# Substitutions in a minibinder for a LeuA allosteric domain protein

The starting design is a 68-residue minibinder that lays two helices against a largely helical patch of its target, a 2-isopropylmalate synthase LeuA allosteric (dimerisation) domain-containing protein from a Candidatus Woesearchaeota archaeon. Every structure and effect described here is a prediction, with no binding measurements behind it.

Target sequence: MAEEGTMNEQNSVEESAGNIELGGKITLSGFSSVEPGKMVVVKKIIGNYVKKMEDRTENFESVIVHLKVVHNSEFEIQAKLAANGQSYNAGVTDFNLFFAISRAMDKIIGEI

Starting binder sequence: MVTREEFRSFRENVGNLIAFAEDLVKRVERILAGERTPEAIQDVEDLLDVMGTILPMIESFVEKLRRQ

Structure prediction before any mutation:
Amino acid sequence: MAEEGTMNEQNSVEESAGNIELGGKITLSGFSSVEPGKMVVVKKIIGNYVKKMEDRTENFESVIVHLKVVHNSEFEIQAKLAANGQSYNAGVTDFNLFFAISRAMDKIIGEI
Amino acid sequence: MVTREEFRSFRENVGNLIAFAEDLVKRVERILAGERTPEAIQDVEDLLDVMGTILPMIESFVEKLRRQ
């Protein structure tokens, strides 16, 4: 259910309640509180990982990355890759947003 | 004039750059130890790409200091 983001709400602006569609079937949810400067880095990291996922799967379908701030200062990332009719999921919590994303994406890549 | 918030952001950007650079060295060490594959090389290039996205933010802060 959480993987079914609502990007079709035609929300093209980063909003606290909305999903962000990056193109190429990539959806970010829960990133509304992230500073614009940090979002530039987030998008770069995710884009590089998705390119690797596309290269390592025959039937790439979608990627969803969900961010939740927990324990007042930790970033919980839940990432899902849909490819080859399968779903690959990983969750990581880290004090550093970029490492939480990178480690979650690394786990997914290790499952392909 | 720079603000406390701008300095905090600068410190975070520098800290992230340092952490990525440490990861970069580890990845290169593994390649030199025999894990040289096209995938390992691409991972290094992607890491450099991310670091290159952070560096201009650091430079922007330093330029603001120059103008004070």
């Amino acid at each position: 259910m959480a993987e079914e983001g609502t990007m079709n709400e035609q929300n093209s602006v980063e909003e606290s309640a909305g999903n962000i569609e990056l193109g190429g079937k990539i959806t970010l949810s829960g990133f509304s509180s992230v500073e614009p400067g940090k979002m530039v880095v987030v998008k770069k990291i995710i884009g590089n990982y998705v390119k690797k996922m596309e290269d390592r799967t025959e039937n790439f379908e979608s990627v969803i990355v969900h961010l939740k701030v927990v324990h007042n200062s930790e970033f919980e990332i839940q990432a899902k890759l849909a490819a080859n009719g399968q779903s690959y999921n990983a969750g990581v919590t880290d004090f550093n947003l970029f490492f939480a994303i990178s480690r979650a994406m690394d786990k997914i890549i290790g499952e392909i | 004039m720079v603000t406390r918030e701008e300095f905090r952001s600068f410190r975070e950007n520098v800290g992230n750059l340092i952490a990525f650079a440490e990861d970069l060295v580890k990845r290169v060490e593994r390649i030199l130890a025999g894990e040289r594959t096209p995938e390992a090389i691409q991972d290094v290039e992607d890491l450099l790409d991310v670091m290159g996205t952070i560096l201009p933010m650091i430079e922007s802060f330093v330029e603001k200091l120059r103008r004070q």

On the binder's first helix, N16, A19 and F20 meet the target's N96, F98 and F99, while E12 pairs with target K38. On the second, V50, T53, I54 and M57 cover the target's G37, V40, V41 and I45, and D43, D46 and D49 form salt bridges with target K44 and K52. Each round makes one substitution in the current lead, initially this design.

## Round 1: N13D

What does an acid at position 13 do?

Result: N13D is predicted to bind worse. N13 has no consistent partner, whereas aspartate forms a salt bridge with target K38. However, the binder's D49 loses its hydrogen bond to target N48, and M57 leaves target V40, which may outweigh the new pair.

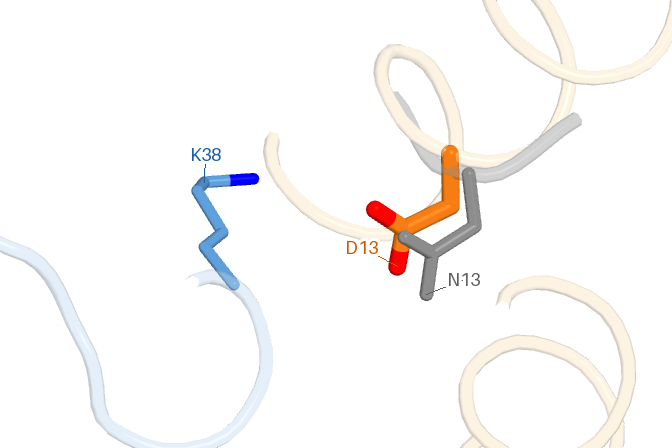
N13D beside target K38, with the old side chain gray, the new one orange and target residues blue. The close-ups each come from a single predicted structure, whose polar contacts are dashed; some don't hold up in repeat predictions, and the text doesn't count them.

## Round 2: N16I

Can isoleucine replace the amide at position 16?

Result: N16I is expected to be a much weaker binder. N16 hydrogen-bonds to target N96 and rests against F98. Isoleucine cannot make that bond, and the variant has no reliably modelled placement.

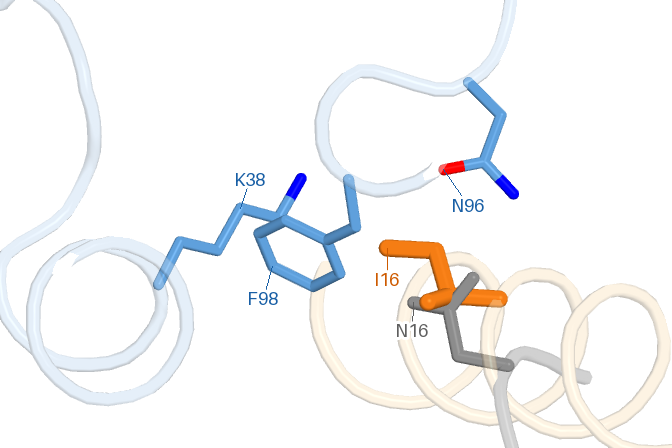
N16I with target K38, N96 and F98.

## Round 3: N16V

How does the smaller valine fare?

Result: N16V scores below the current lead. Valine touches target N96 and F99 but gives up the hydrogen bond. Although binder N13 now bonds to N96, E12 loses its salt bridge to target K38 and F20 leaves target F98. Nonpolar contact seems a poor substitute here.

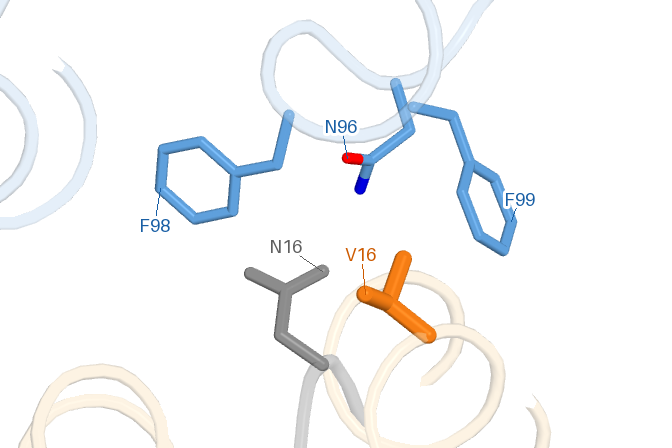
N16V with target N96, F98 and F99.

## Round 4: M57Q

What happens when methionine 57 becomes glutamine?

Result: M57Q is predicted to strengthen binding and becomes the current lead. Methionine lies across target G37, V40 and V41. Glutamine keeps only the G37 contact but adds a hydrogen bond to its backbone. Glycine leaves the main chain accessible, which probably suits a slender polar side chain.

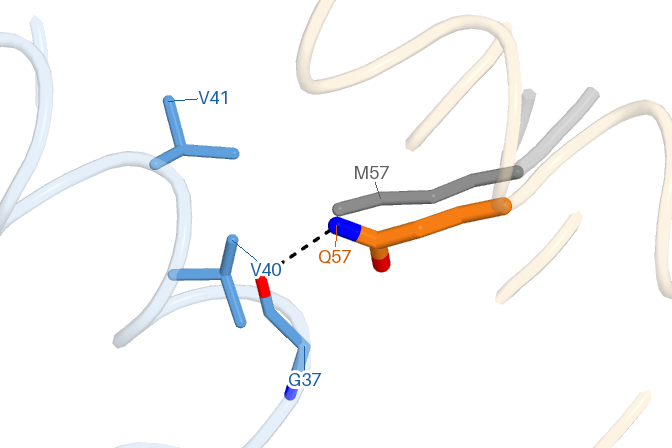
M57Q with target G37, V40 and V41.

## Round 5: N16E

How does glutamate do at position 16 of the M57Q design?

Result: N16E is a poorer predicted binder. Like asparagine, glutamate hydrogen-bonds to target N96 and touches F98, so the contacts do not explain the decline.

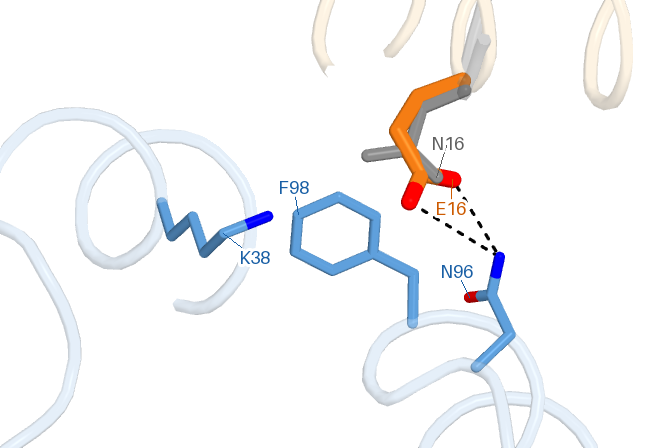
N16E with target K38, N96 and F98.

## Round 6: I54K

What follows from putting lysine at position 54?

Result: I54K is predicted to bind far worse, and its position on the target is uncertain. I54 sits against target V41, and bringing a charge to that nonpolar surface is probably costly.

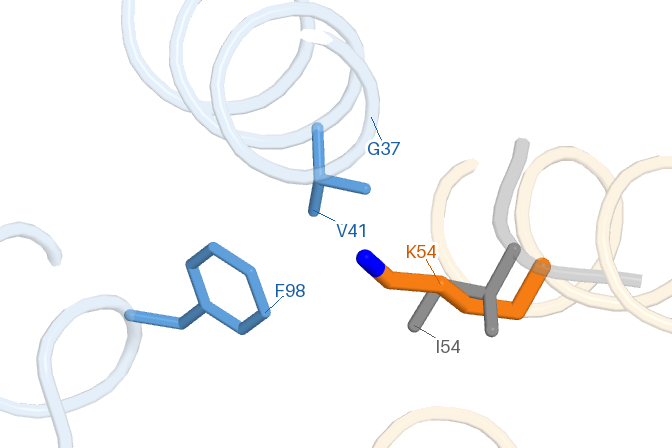
I54K laid onto the earlier design's pose, with target G37, V41 and F98.

## Round 7: V50K

And lysine one helical turn earlier?

Result: V50K scores far below the current lead, again without a trustworthy pose. V50 contacts target I45. Lysine would plausibly disrupt that hydrophobic fit while adding positive charge near target K44.

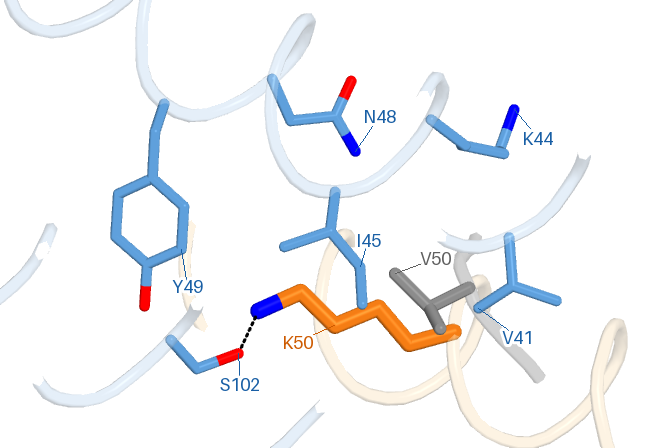
V50K with target V41, K44, I45, N48, Y49 and S102.

## Round 8: Q57Y

What does an aromatic ring do at position 57?

Result: Q57Y is predicted to weaken binding greatly. Tyrosine touches target G37 and V40 but loses glutamine's backbone hydrogen bond. With methionine also trailing glutamine, that bond appears more valuable than broader coverage.

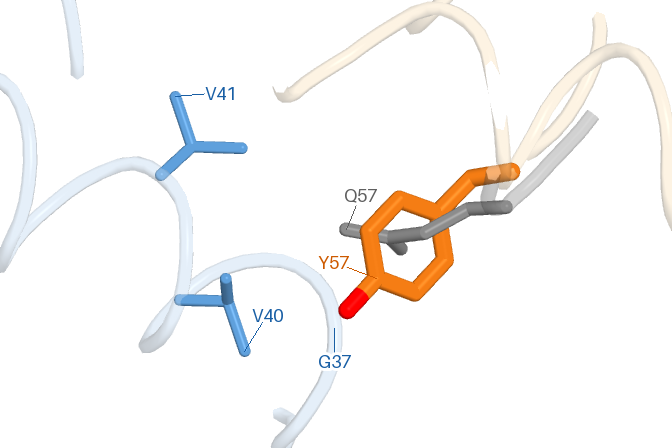
Q57Y with target G37, V40 and V41.

## Round 9: F20Y

What comes of adding a hydroxyl to F20?

Result: F20Y is predicted to bind better, making M57Q/F20Y the current lead. Phenylalanine contacts target F98 and F99, while tyrosine shows consistent contact only with F99. The ring is retained and can now hydrogen-bond, but these contacts leave the gain unexplained.

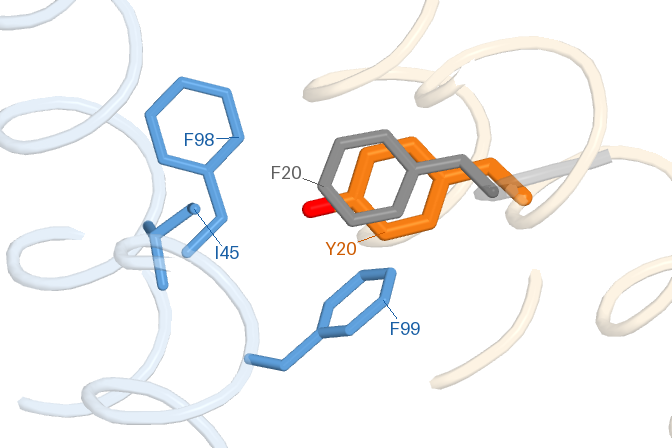
F20Y with target I45, F98 and F99.

## Round 10: D46S

How does serine compare with aspartate at position 46?

Result: D46S scores about level with the current lead and is not kept. Both residues touch target N48. Binder E39 gains salt bridges to target K52 and R56, perhaps compensating for the removed charge.

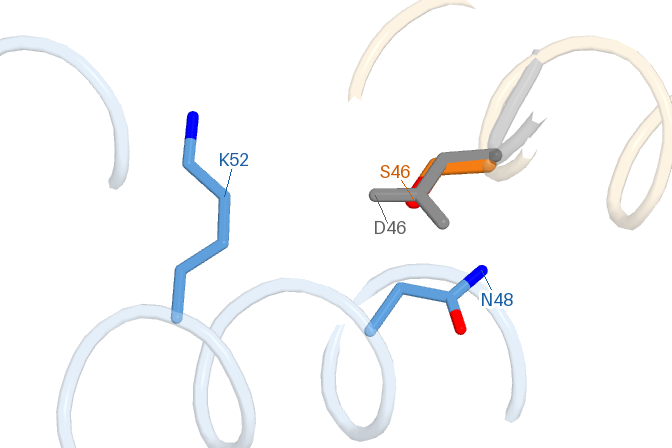
D46S with target N48 and K52.

## Round 11: D43I

What if D43 becomes hydrophobic?

Result: D43I is a far poorer predicted binder. The salt bridge to target K52 disappears, and isoleucine finds no lasting partner. The binder also loses links to target K44, N96 and F99, despite new hydrogen bonds to E35 and K38. The D43 pairing may help hold the whole binder in register.

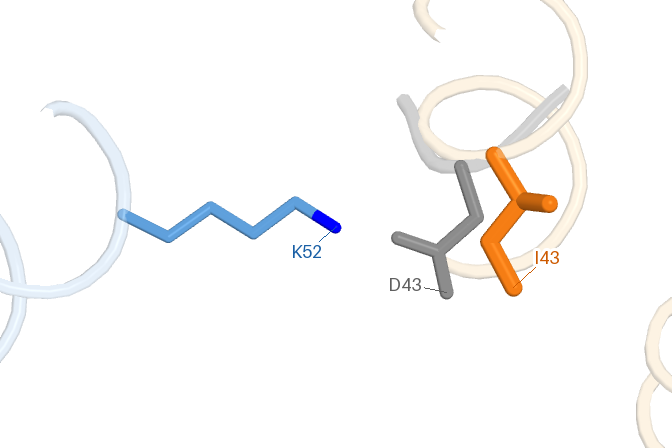
D43I with target K52.

## Round 12: N16H

How does histidine behave at position 16?

Result: N16H is expected to be a much weaker binder. Histidine keeps the hydrogen bond to target N96 and the F98 contact, and binder Y20 and I54 also reach F98. The contacts offer no explanation, though a rigid ring may fit awkwardly.

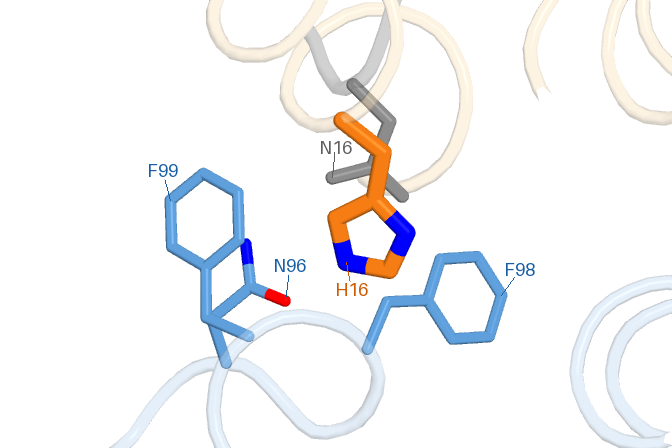
N16H with target N96, F98 and F99.

## Round 13: Y20N

Can a small polar residue stand in for Y20?

Result: Y20N is predicted to bind far worse. Tyrosine leans on target F99, whereas asparagine makes no persistent contact. A new bond from binder S9 to target E35 does not compensate, suggesting that position 20 needs the ring's reach and surface.

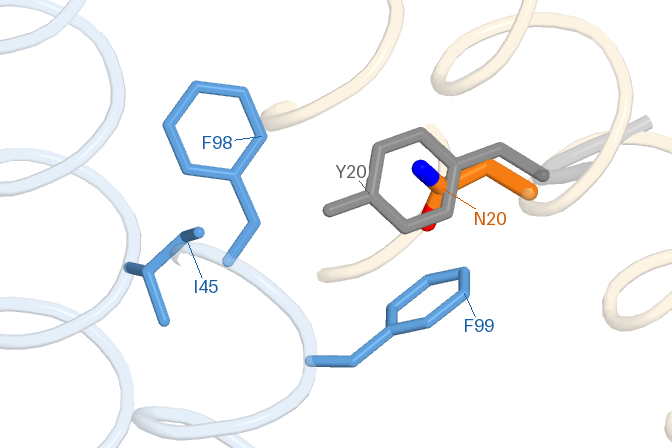
Y20N with target I45, F98 and F99.

## Round 14: N16E

What does glutamate 16 do in the M57Q/F20Y design?

Result: N16E is a better predicted binder here and joins the current lead. In place of asparagine's bond to target N96, glutamate hydrogen-bonds to the backbone of L97, F98 and F99 while touching N96 and F98. These residues begin a helix, where free backbone NH groups suit a carboxylate. Binder S9 and N13 gain bonds to target E35 and K38, although E12 nears the like-charged E35 and T53 leaves target V40.

Only F20Y separates this variant from that of round 5, so tyrosine may help position the glutamate.

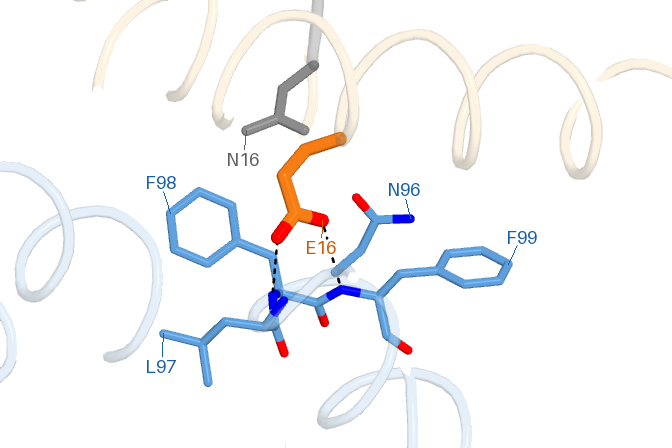
N16E with target N96, L97, F98 and F99.

## Round 15: D23S

What is the effect of serine at position 23?

Result: D23S scores far below the current lead. D23 touches target F99 and forms a salt bridge with R103, and serine does neither. Binder E16 also loses its bond to the target's L97 backbone, bonding to N96 instead, so D23 may steady the neighbouring network.

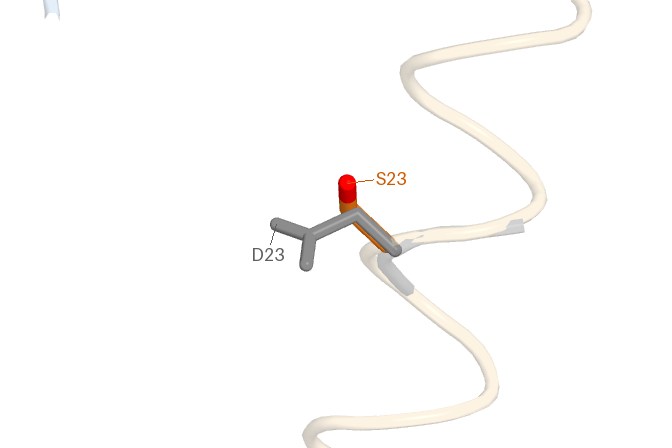
D23S, with the old binder laid onto the new pose and no target residue close enough to draw.

## Round 16: E16Y

How does tyrosine compare with glutamate at position 16?

Result: E16Y is predicted to weaken binding sharply. Tyrosine touches target N96, F98 and F99 and hydrogen-bonds to N96 and the L97 backbone, but the F98 and F99 backbone bonds vanish. Binder Y20 also leaves target S102. A single hydroxyl probably cannot cap the helix as a carboxylate does.

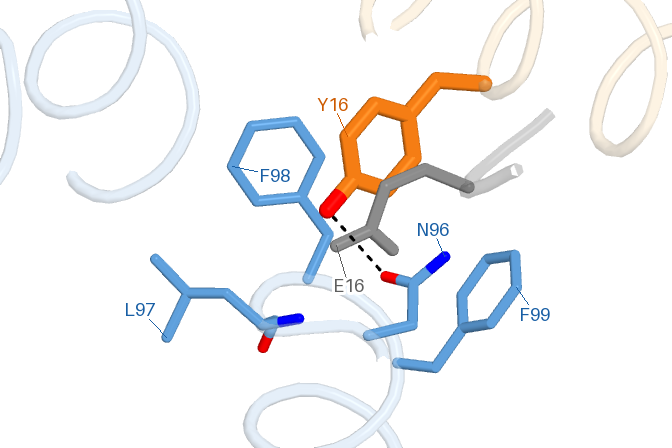
E16Y with target N96, L97, F98 and F99.

## The best design: N16E/F20Y/M57Q

This design is predicted to bind far better than the start, with a confidently modelled interface. Its Y20 contacts target F98, F99 and S102, hydrogen-bonding to S102 and the F98 backbone.

Final binder sequence: MVTREEFRSFRENVGELIAYAEDLVKRVERILAGERTPEAIQDVEDLLDVMGTILPQIESFVEKLRRQ

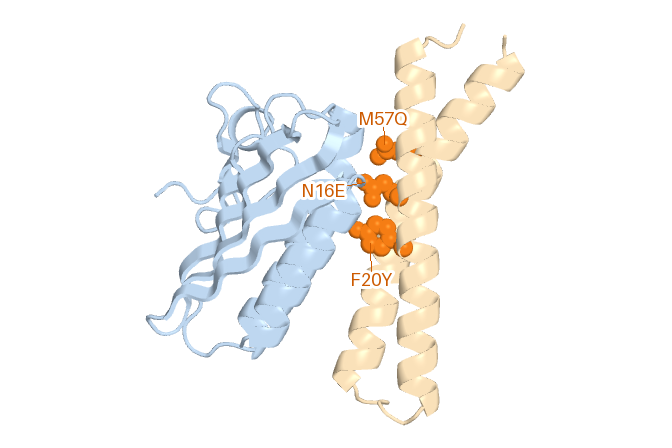
The final complex, with the target pale blue, the binder pale orange and side chains that differ from the start as orange spheres.

## What this target wants

On the binder's first helix, the predictions favor an aromatic residue at 20, preferably tyrosine, against target F98 and F99. With that tyrosine present, they favor glutamate at 16 to engage the target's L97–F99 backbone. Without it, asparagine does better. Isoleucine, valine, histidine and tyrosine all fare poorly at 16.

On the second helix, they favor the hydrophobic V50 and I54 over target I45 and V41, and glutamine at 57 to bond with the target's G37 backbone. Avoid lysine at 50 or 54 and tyrosine at 57.

Around this core, the predictions favor keeping binder D23 and D43 opposite target R103 and K52, while position 46 tolerates serine. Extra contacts alone are a poor guide: aspartate at 13 adds a salt bridge and is still predicted to weaken binding.